Client: The target is 4a-hydroxytetrahydrobiopterin dehydratase from a Gammaproteobacteria bacterium.

Target sequence: MNDLKRSGEAIRLLAGGDCVPRDGNYRLLSPVEGKAMLQHLPAVWRIEDQGTGKCLQRVYSCSEYTQAAAFTQQVATLAEQVNHHPRLVLEWRQLTVEINTHAVGGLAIGDFVFAARTELLGEQLGLTNEPG

Starting antibody Fv, numbered sequentially along each chain (H: heavy, L: light): VH: EVQLQESGPSLVKPSQTLSLTCSVTGDSITNGRWSWIRKFPGNKLEYMGYIFFFDNTYYHPSLKSRISITRDTSKNQYYLQLNSVTTEDTATYYCARGNGDYWGQGTSVTVSS VL: DIVLTQSPATLSVTPGDSVSLSCRASQSVQIFFHWYQQKSHESPRLLIKYASSLASGIPSRFSGSGSGTDFTLSINSVETEDFGMYFCQQSVKRPFTFGGGTKLEIK

Consultant: The structures and outcomes I describe are computed, not measured, and real binding may differ.

Client: The first candidate changes H:Phe54 to Trp and L:Tyr50 to Arg. The phenylalanine lies against target Leu29, Glu33, Met37 and Ile109; the tyrosine touches target Arg12 and Leu120 and hydrogen-bonds to Arg12's backbone. How is the favourability of binding affected?

Consultant: It is predicted to drop sharply, and no reliable pose emerges. Tryptophan may be too bulky, or the new arginine may repel Arg12, but the effects cannot be separated.

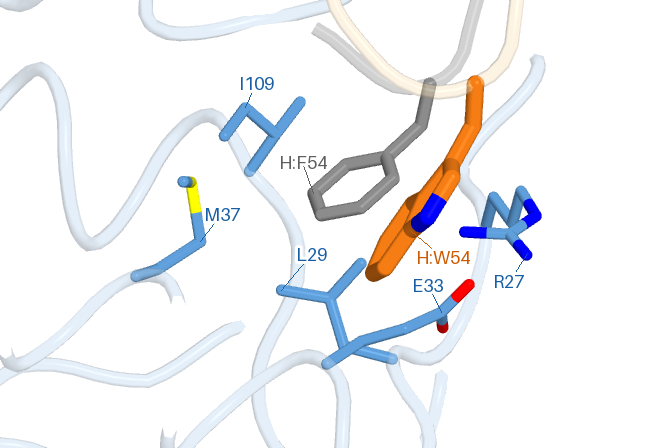
H:Phe54 to Trp, overlaid on the earlier pose near Leu29, Glu33, Met37 and Ile109, with the old side chain gray, the new one orange and target residues blue. Throughout, dashed lines are the polar contacts of just the one model drawn; a bond that most other predictions lack is treated as absent in the text.

Client: Take L:Gln30 to Asn with L:Arg94 to Leu. The glutamine hydrogen-bonds to target Gln74's backbone and touches Thr77, Leu78 and Leu121. The arginine forms a salt bridge with target Asp18, bonds to Val20's backbone and touches Arg22. Will the binder engage more strongly?

Consultant: No, much less strongly, by prediction. Asparagine only grazes the target, leucine keeps just a contact with Asp18, and the pose shifts, with L:Phe32 losing target Leu121. Lost reach or lost polar bonds could be responsible.

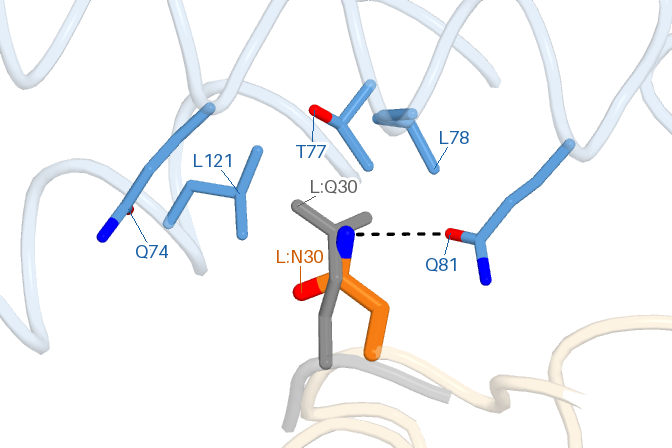
L:Gln30 to Asn beside target Gln74, Thr77, Leu78 and Leu121.

Client: L:Val92, in CDR-L3, rests on target Gln81, and its backbone bonds to Arg117. Would L:Val92 to Asp be worth keeping?

Consultant: No, predicted binding declines steeply. Aspartate keeps the backbone bond and gains a salt bridge with Arg117, but loses the packing on Gln81. Stripping water from a charged group probably costs more here than the bridge repays.

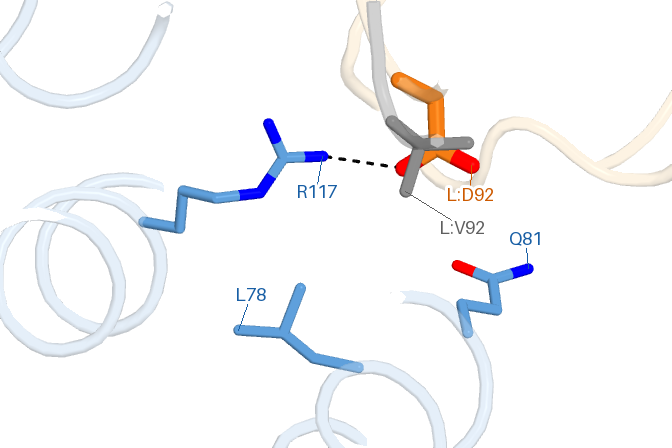
L:Val92 to Asp beside target Leu78, Gln81 and Arg117.

Client: H:Phe52 covers target Leu14, Gly17, Ile109 and Val113, while L:Phe32 meets target Leu78, Arg117 and Leu121. Is H:Phe52 to Asn with L:Phe32 to His an upgrade?

Consultant: No, a large predicted downgrade, without a dependable pose. Both edits put smaller, more polar groups against mostly oily surfaces, so either could do the damage.

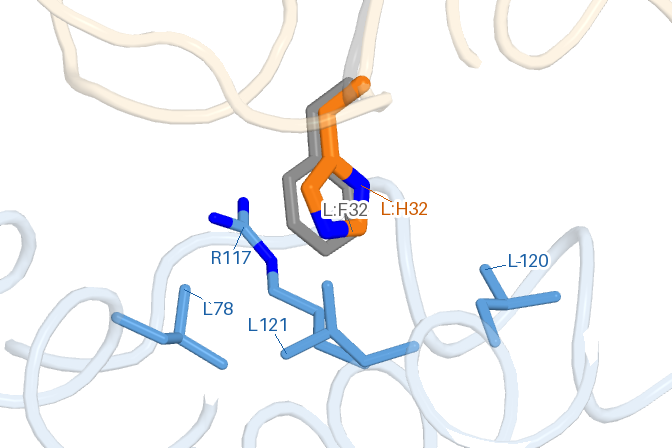
L:Phe32 to His, overlaid on the earlier pose near target Leu78, Arg117, Leu120 and Leu121.

Client: H:Arg33, in CDR-H1, touches target Gly16 and bonds to its backbone; L:Ala55 has no steady contact. What do H:Arg33 to Gln and L:Ala55 to Ser do to the favourability of binding?

Consultant: It goes up in the prediction, making this the best design so far, with both edits carried forward. Glutamine keeps the Gly16 contacts, serine stays off the target, and L:Arg94 picks up target Pro21. Making the same bond without a charge may be cheaper, but neither edit is isolated.

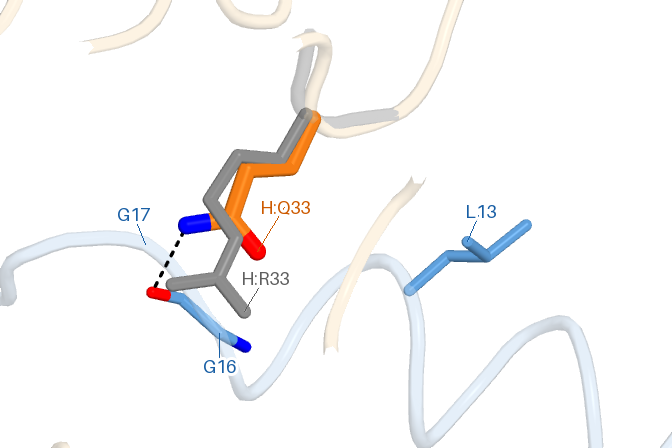
H:Arg33 to Gln beside target Leu13, Gly16 and Gly17.

Client: H:Gly98 in CDR-H3 just brushes target Leu13, and L:Ile31 lies on target Leu120, Leu121 and Gln124. Will H:Gly98 to Tyr with L:Ile31 to Ser strengthen engagement?

Consultant: No, it is modelled as about as strong, so neither is kept. Tyrosine settles on Leu13, while serine retains only Gln124. Elsewhere, L:Lys49 gains a salt bridge with target Glu9 and H:Phe52 loses target Leu14. Gains and losses may cancel.

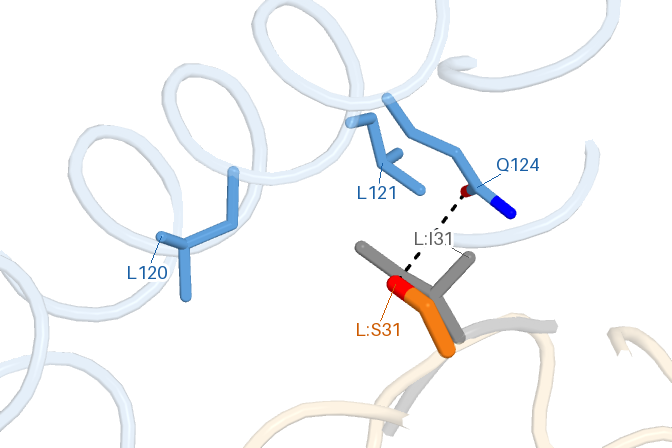
L:Ile31 to Ser beside target Leu120, Leu121 and Gln124.

Client: Consider H:Gln33 to Arg with H:Phe54 to Tyr. The glutamine bonds to target Gly16, and the ring contacts target Leu29, Glu33, Met37 and Ile109. Is the pair worth keeping?

Consultant: No, computed binding falls a long way and the pose becomes uncertain. The returning charge or the added hydroxyl might be at fault, though the starting design holds a pose with that arginine.

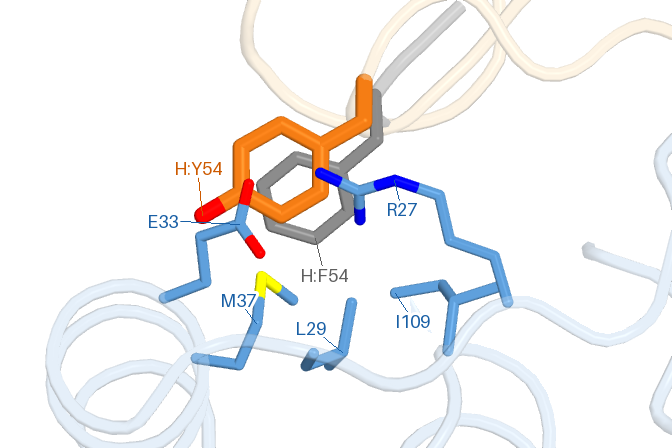
H:Phe54 to Tyr, overlaid on the earlier pose near target Leu29, Glu33, Met37 and Ile109.

Client: H:Tyr59 skims target Asp23, and L:Gln27 skims target Gln81. Is H:Tyr59 to Asp with L:Gln27 to Leu an upgrade?

Consultant: No, more of a sidegrade in the prediction, and neither is kept. Aspartate forms a salt bridge with target Arg22, while leucine remains marginal. A charge pair at the rim probably adds little because water competes for it.

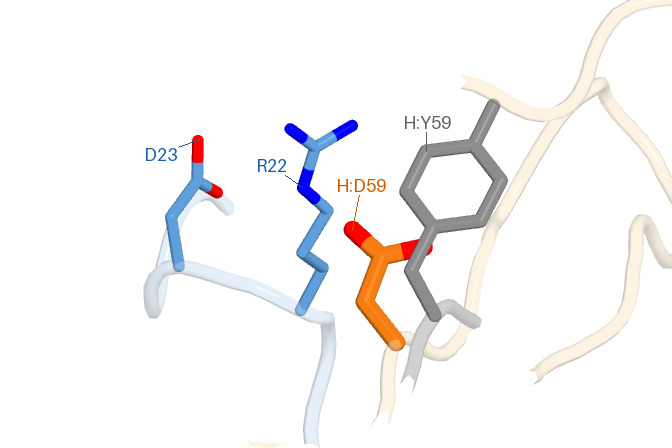
H:Tyr59 to Asp beside target Arg22 and Asp23.

Client: L:Arg94 pairs with target Asp18, bonds to Val20's backbone and touches Pro21 and Arg22. How does L:Arg94 to Gln alone affect favourability?

Consultant: It is predicted to be essentially unaffected, so arginine stays. Glutamine simply rests on Asp18, and L:Phe96 gains contact with target Gly16. The salt bridge seems dispensable, perhaps because it comes with repulsion from Arg22.

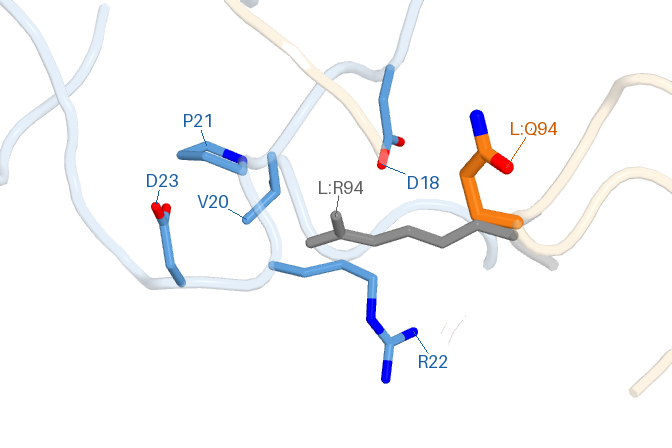
L:Arg94 to Gln beside target Asp18, Val20, Pro21 and Arg22.

Client: L:Ser28 and L:Ser91 bond through their backbones to target Gln81 and Arg117, respectively. Will L:Ser28 to Phe with L:Ser91 to Leu give stronger engagement?

Consultant: No, about the same is expected, and both serines stay. Phenylalanine adds contact with target Thr77, and H:Asn99 gains a bond to target Gly16. Both backbone bonds survive, which may explain the tolerance for such different side chains.

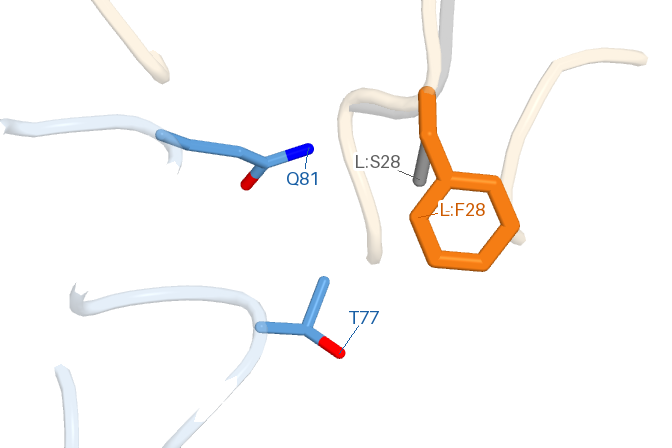
L:Ser28 to Phe beside target Thr77 and Gln81.

Client: L:Ile31 contacts target Leu120, Leu121 and Gln124, and L:Arg94 spans the target loop from Asp18 to Arg22. Would L:Ile31 to Arg with L:Arg94 to Asn be worth keeping?

Consultant: Not especially; predicted binding barely changes, so neither is adopted. The new arginine bonds to Gln124 but leaves both leucines. Asparagine bonds to Asp18 and, through its backbone, to Arg22, while L:Ser91 loses its bond to target Arg117. It looks like an even trade.

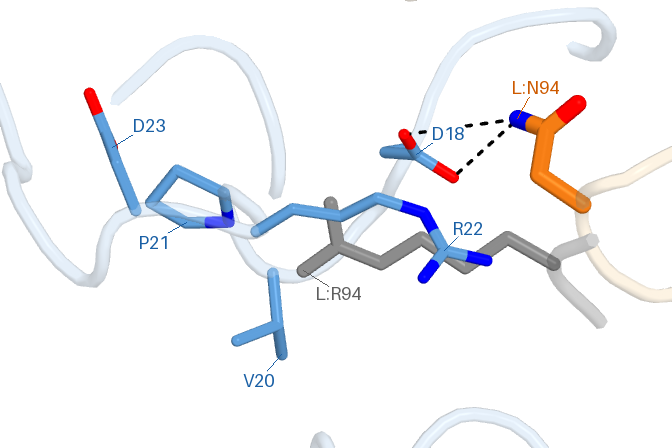
L:Arg94 to Asn beside target Asp18, Val20, Pro21 and Arg22.

Client: L:Ser52 in CDR-L2 hardly reaches target Gln124. Is L:Ser52 to Gly an upgrade?

Consultant: No, a predicted sidegrade that is not kept. Glycine makes no steady contact, and serine apparently has little to lose.

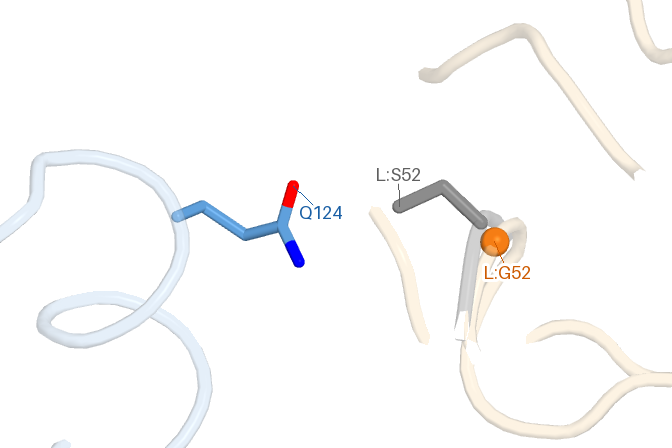
L:Ser52 to Gly near target Gln124.

Client: What does H:Phe54 to Tyr alone do to favourability, given the ring's contacts with target Leu29, Glu33, Met37 and Ile109?

Consultant: It stays about level in the model, so phenylalanine remains. Tyrosine keeps all but Ile109, which H:Asn56 takes up. The hydroxyl is tolerated, so the earlier failure with this edit probably reflects H:Arg33 or the combination.

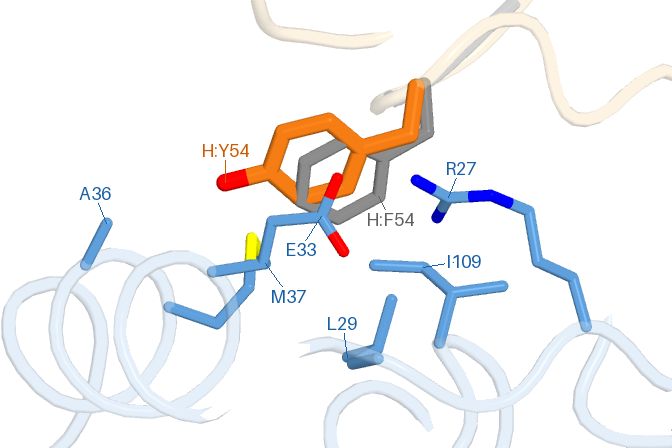
H:Phe54 to Tyr beside target Leu29, Glu33, Met37 and Ile109.

Client: H:Phe52 sits on target Leu14, Gly17, Ile109 and Val113, whereas L:Ser56 has no steady contact. Will H:Phe52 to Val with L:Ser56 to Arg make the binder engage more strongly?

Consultant: No, far less strongly, the prediction suggests, and it offers no trustworthy pose. Valine is hydrophobic but may be too small to cover this patch. Both candidates replacing H:Phe52 fare badly, although each carries another edit.

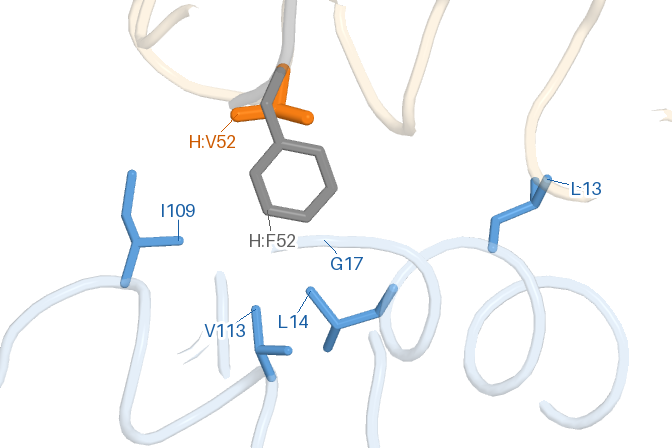
H:Phe52 to Val, overlaid on the earlier pose near target Leu14, Gly17, Ile109 and Val113.

Client: L:Gln30 hydrogen-bonds to target Gln74 and Leu78 and also touches Thr77 and Leu121; L:Ser56 is off the interface. Is L:Gln30 to Ser with L:Ser56 to Tyr worth keeping?

Consultant: No, modelled binding declines greatly. Serine only brushes target Gln81 and Leu121, and a new bond from L:Ser28 to Gln81 does not compensate. Tyrosine makes no steady contact, so the likelier cause is that serine, like asparagine, is too short.

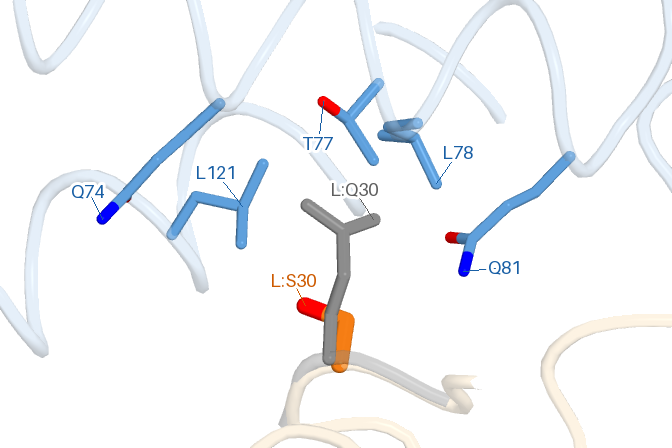
L:Gln30 to Ser beside target Gln74, Thr77, Leu78 and Leu121.

Client: L:Arg94 has its salt bridge with target Asp18 and contacts from Val20 to Arg22, while L:Phe96 grazes target Gly16 and Arg117. Is L:Arg94 to Gln with L:Phe96 to Tyr an upgrade?

Consultant: Yes, a predicted upgrade, and both edits enter the best design so far. Tyrosine hydrogen-bonds to Arg117 and the backbones of target Gly16 and Gly17. Glutamine bonds to Asp18, and H:Tyr50 gains a bond there too. Since the glutamine edit alone is neutral, the tyrosine's hydroxyl probably drives the gain, perhaps with glutamine's help.

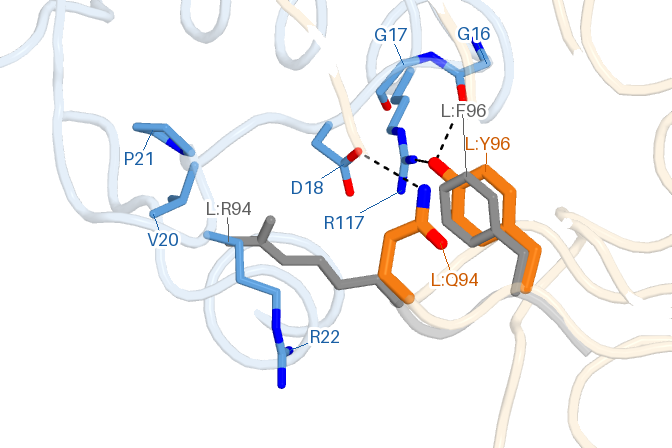
L:Arg94 to Gln and L:Phe96 to Tyr beside target Gly16, Gly17, Asp18, Arg22 and Arg117.

Client: L:Ile31 in CDR-L1 lies against target Leu120, Leu121 and Gln124. How does L:Ile31 to Gln affect favourability?

Consultant: It is predicted to go up, and the edit is kept. Glutamine bonds to Leu120's backbone while still touching Leu121 and Gln124. That combination probably matters, since serine and arginine here each lose both leucines and gain no backbone bond.

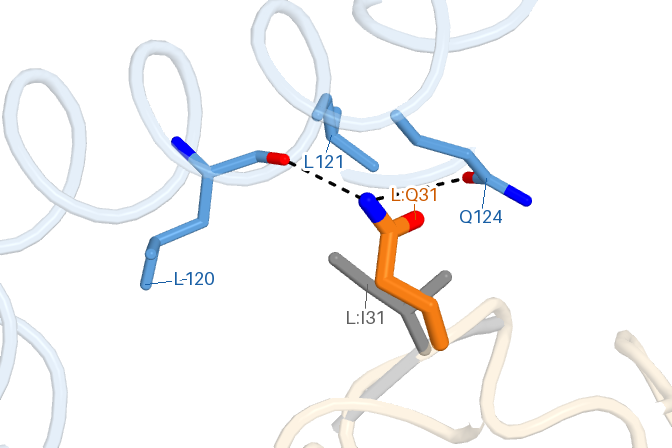
L:Ile31 to Gln beside target Leu120, Leu121 and Gln124.

Client: Which design is best overall?

Consultant: That one, carrying H:Gln33, L:Gln31, L:Ser55, L:Gln94 and L:Tyr96. It is predicted to bind far better than the start, with a confidently modelled interface.

Its sequence: VH: EVQLQESGPSLVKPSQTLSLTCSVTGDSITNGQWSWIRKFPGNKLEYMGYIFFFDNTYYHPSLKSRISITRDTSKNQYYLQLNSVTTEDTATYYCARGNGDYWGQGTSVTVSS VL: DIVLTQSPATLSVTPGDSVSLSCRASQSVQQFFHWYQQKSHESPRLLIKYASSLSSGIPSRFSGSGSGTDFTLSINSVETEDFGMYFCQQSVKQPYTFGGGTKLEIK

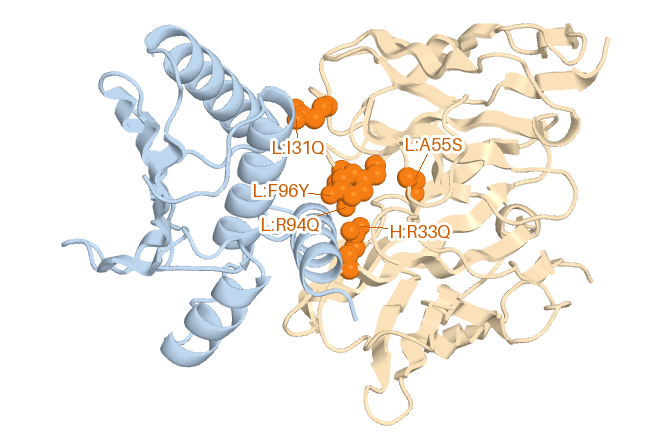
The whole final complex, with the target pale blue, the binder pale orange and side chains that differ from the start as orange spheres.

Client: What does this target want from a binder?

Consultant: The predictions favor aromatic rings on two hydrophobic patches. H:Phe52, H:Phe53 and H:Phe54 cover the one around target Leu14, Met37 and Ile109, with tyrosine tolerated at H:54. L:Phe32 and L:Tyr50 meet the other, around target Leu78, Leu120 and Leu121.

They also favor neutral side chains long enough to bond to the target's backbone: H:Gln33 and L:Tyr96 at Gly16 and Gly17, L:Gln30 at Gln74, and L:Gln31 at Leu120. L:Gln94 suffices at target Asp18, and L:Val92 suits the spot beside target Gln81 and Arg117.

The clearest thing to avoid is aspartate at L:92. Paired edits also caution against shortening L:Gln30, replacing the rings at H:52 or L:32, and putting tryptophan at H:54 or arginine at L:50. No candidate that adds a salt bridge improves predicted binding, so close packing and well-placed hydrogen bonds look the better investment.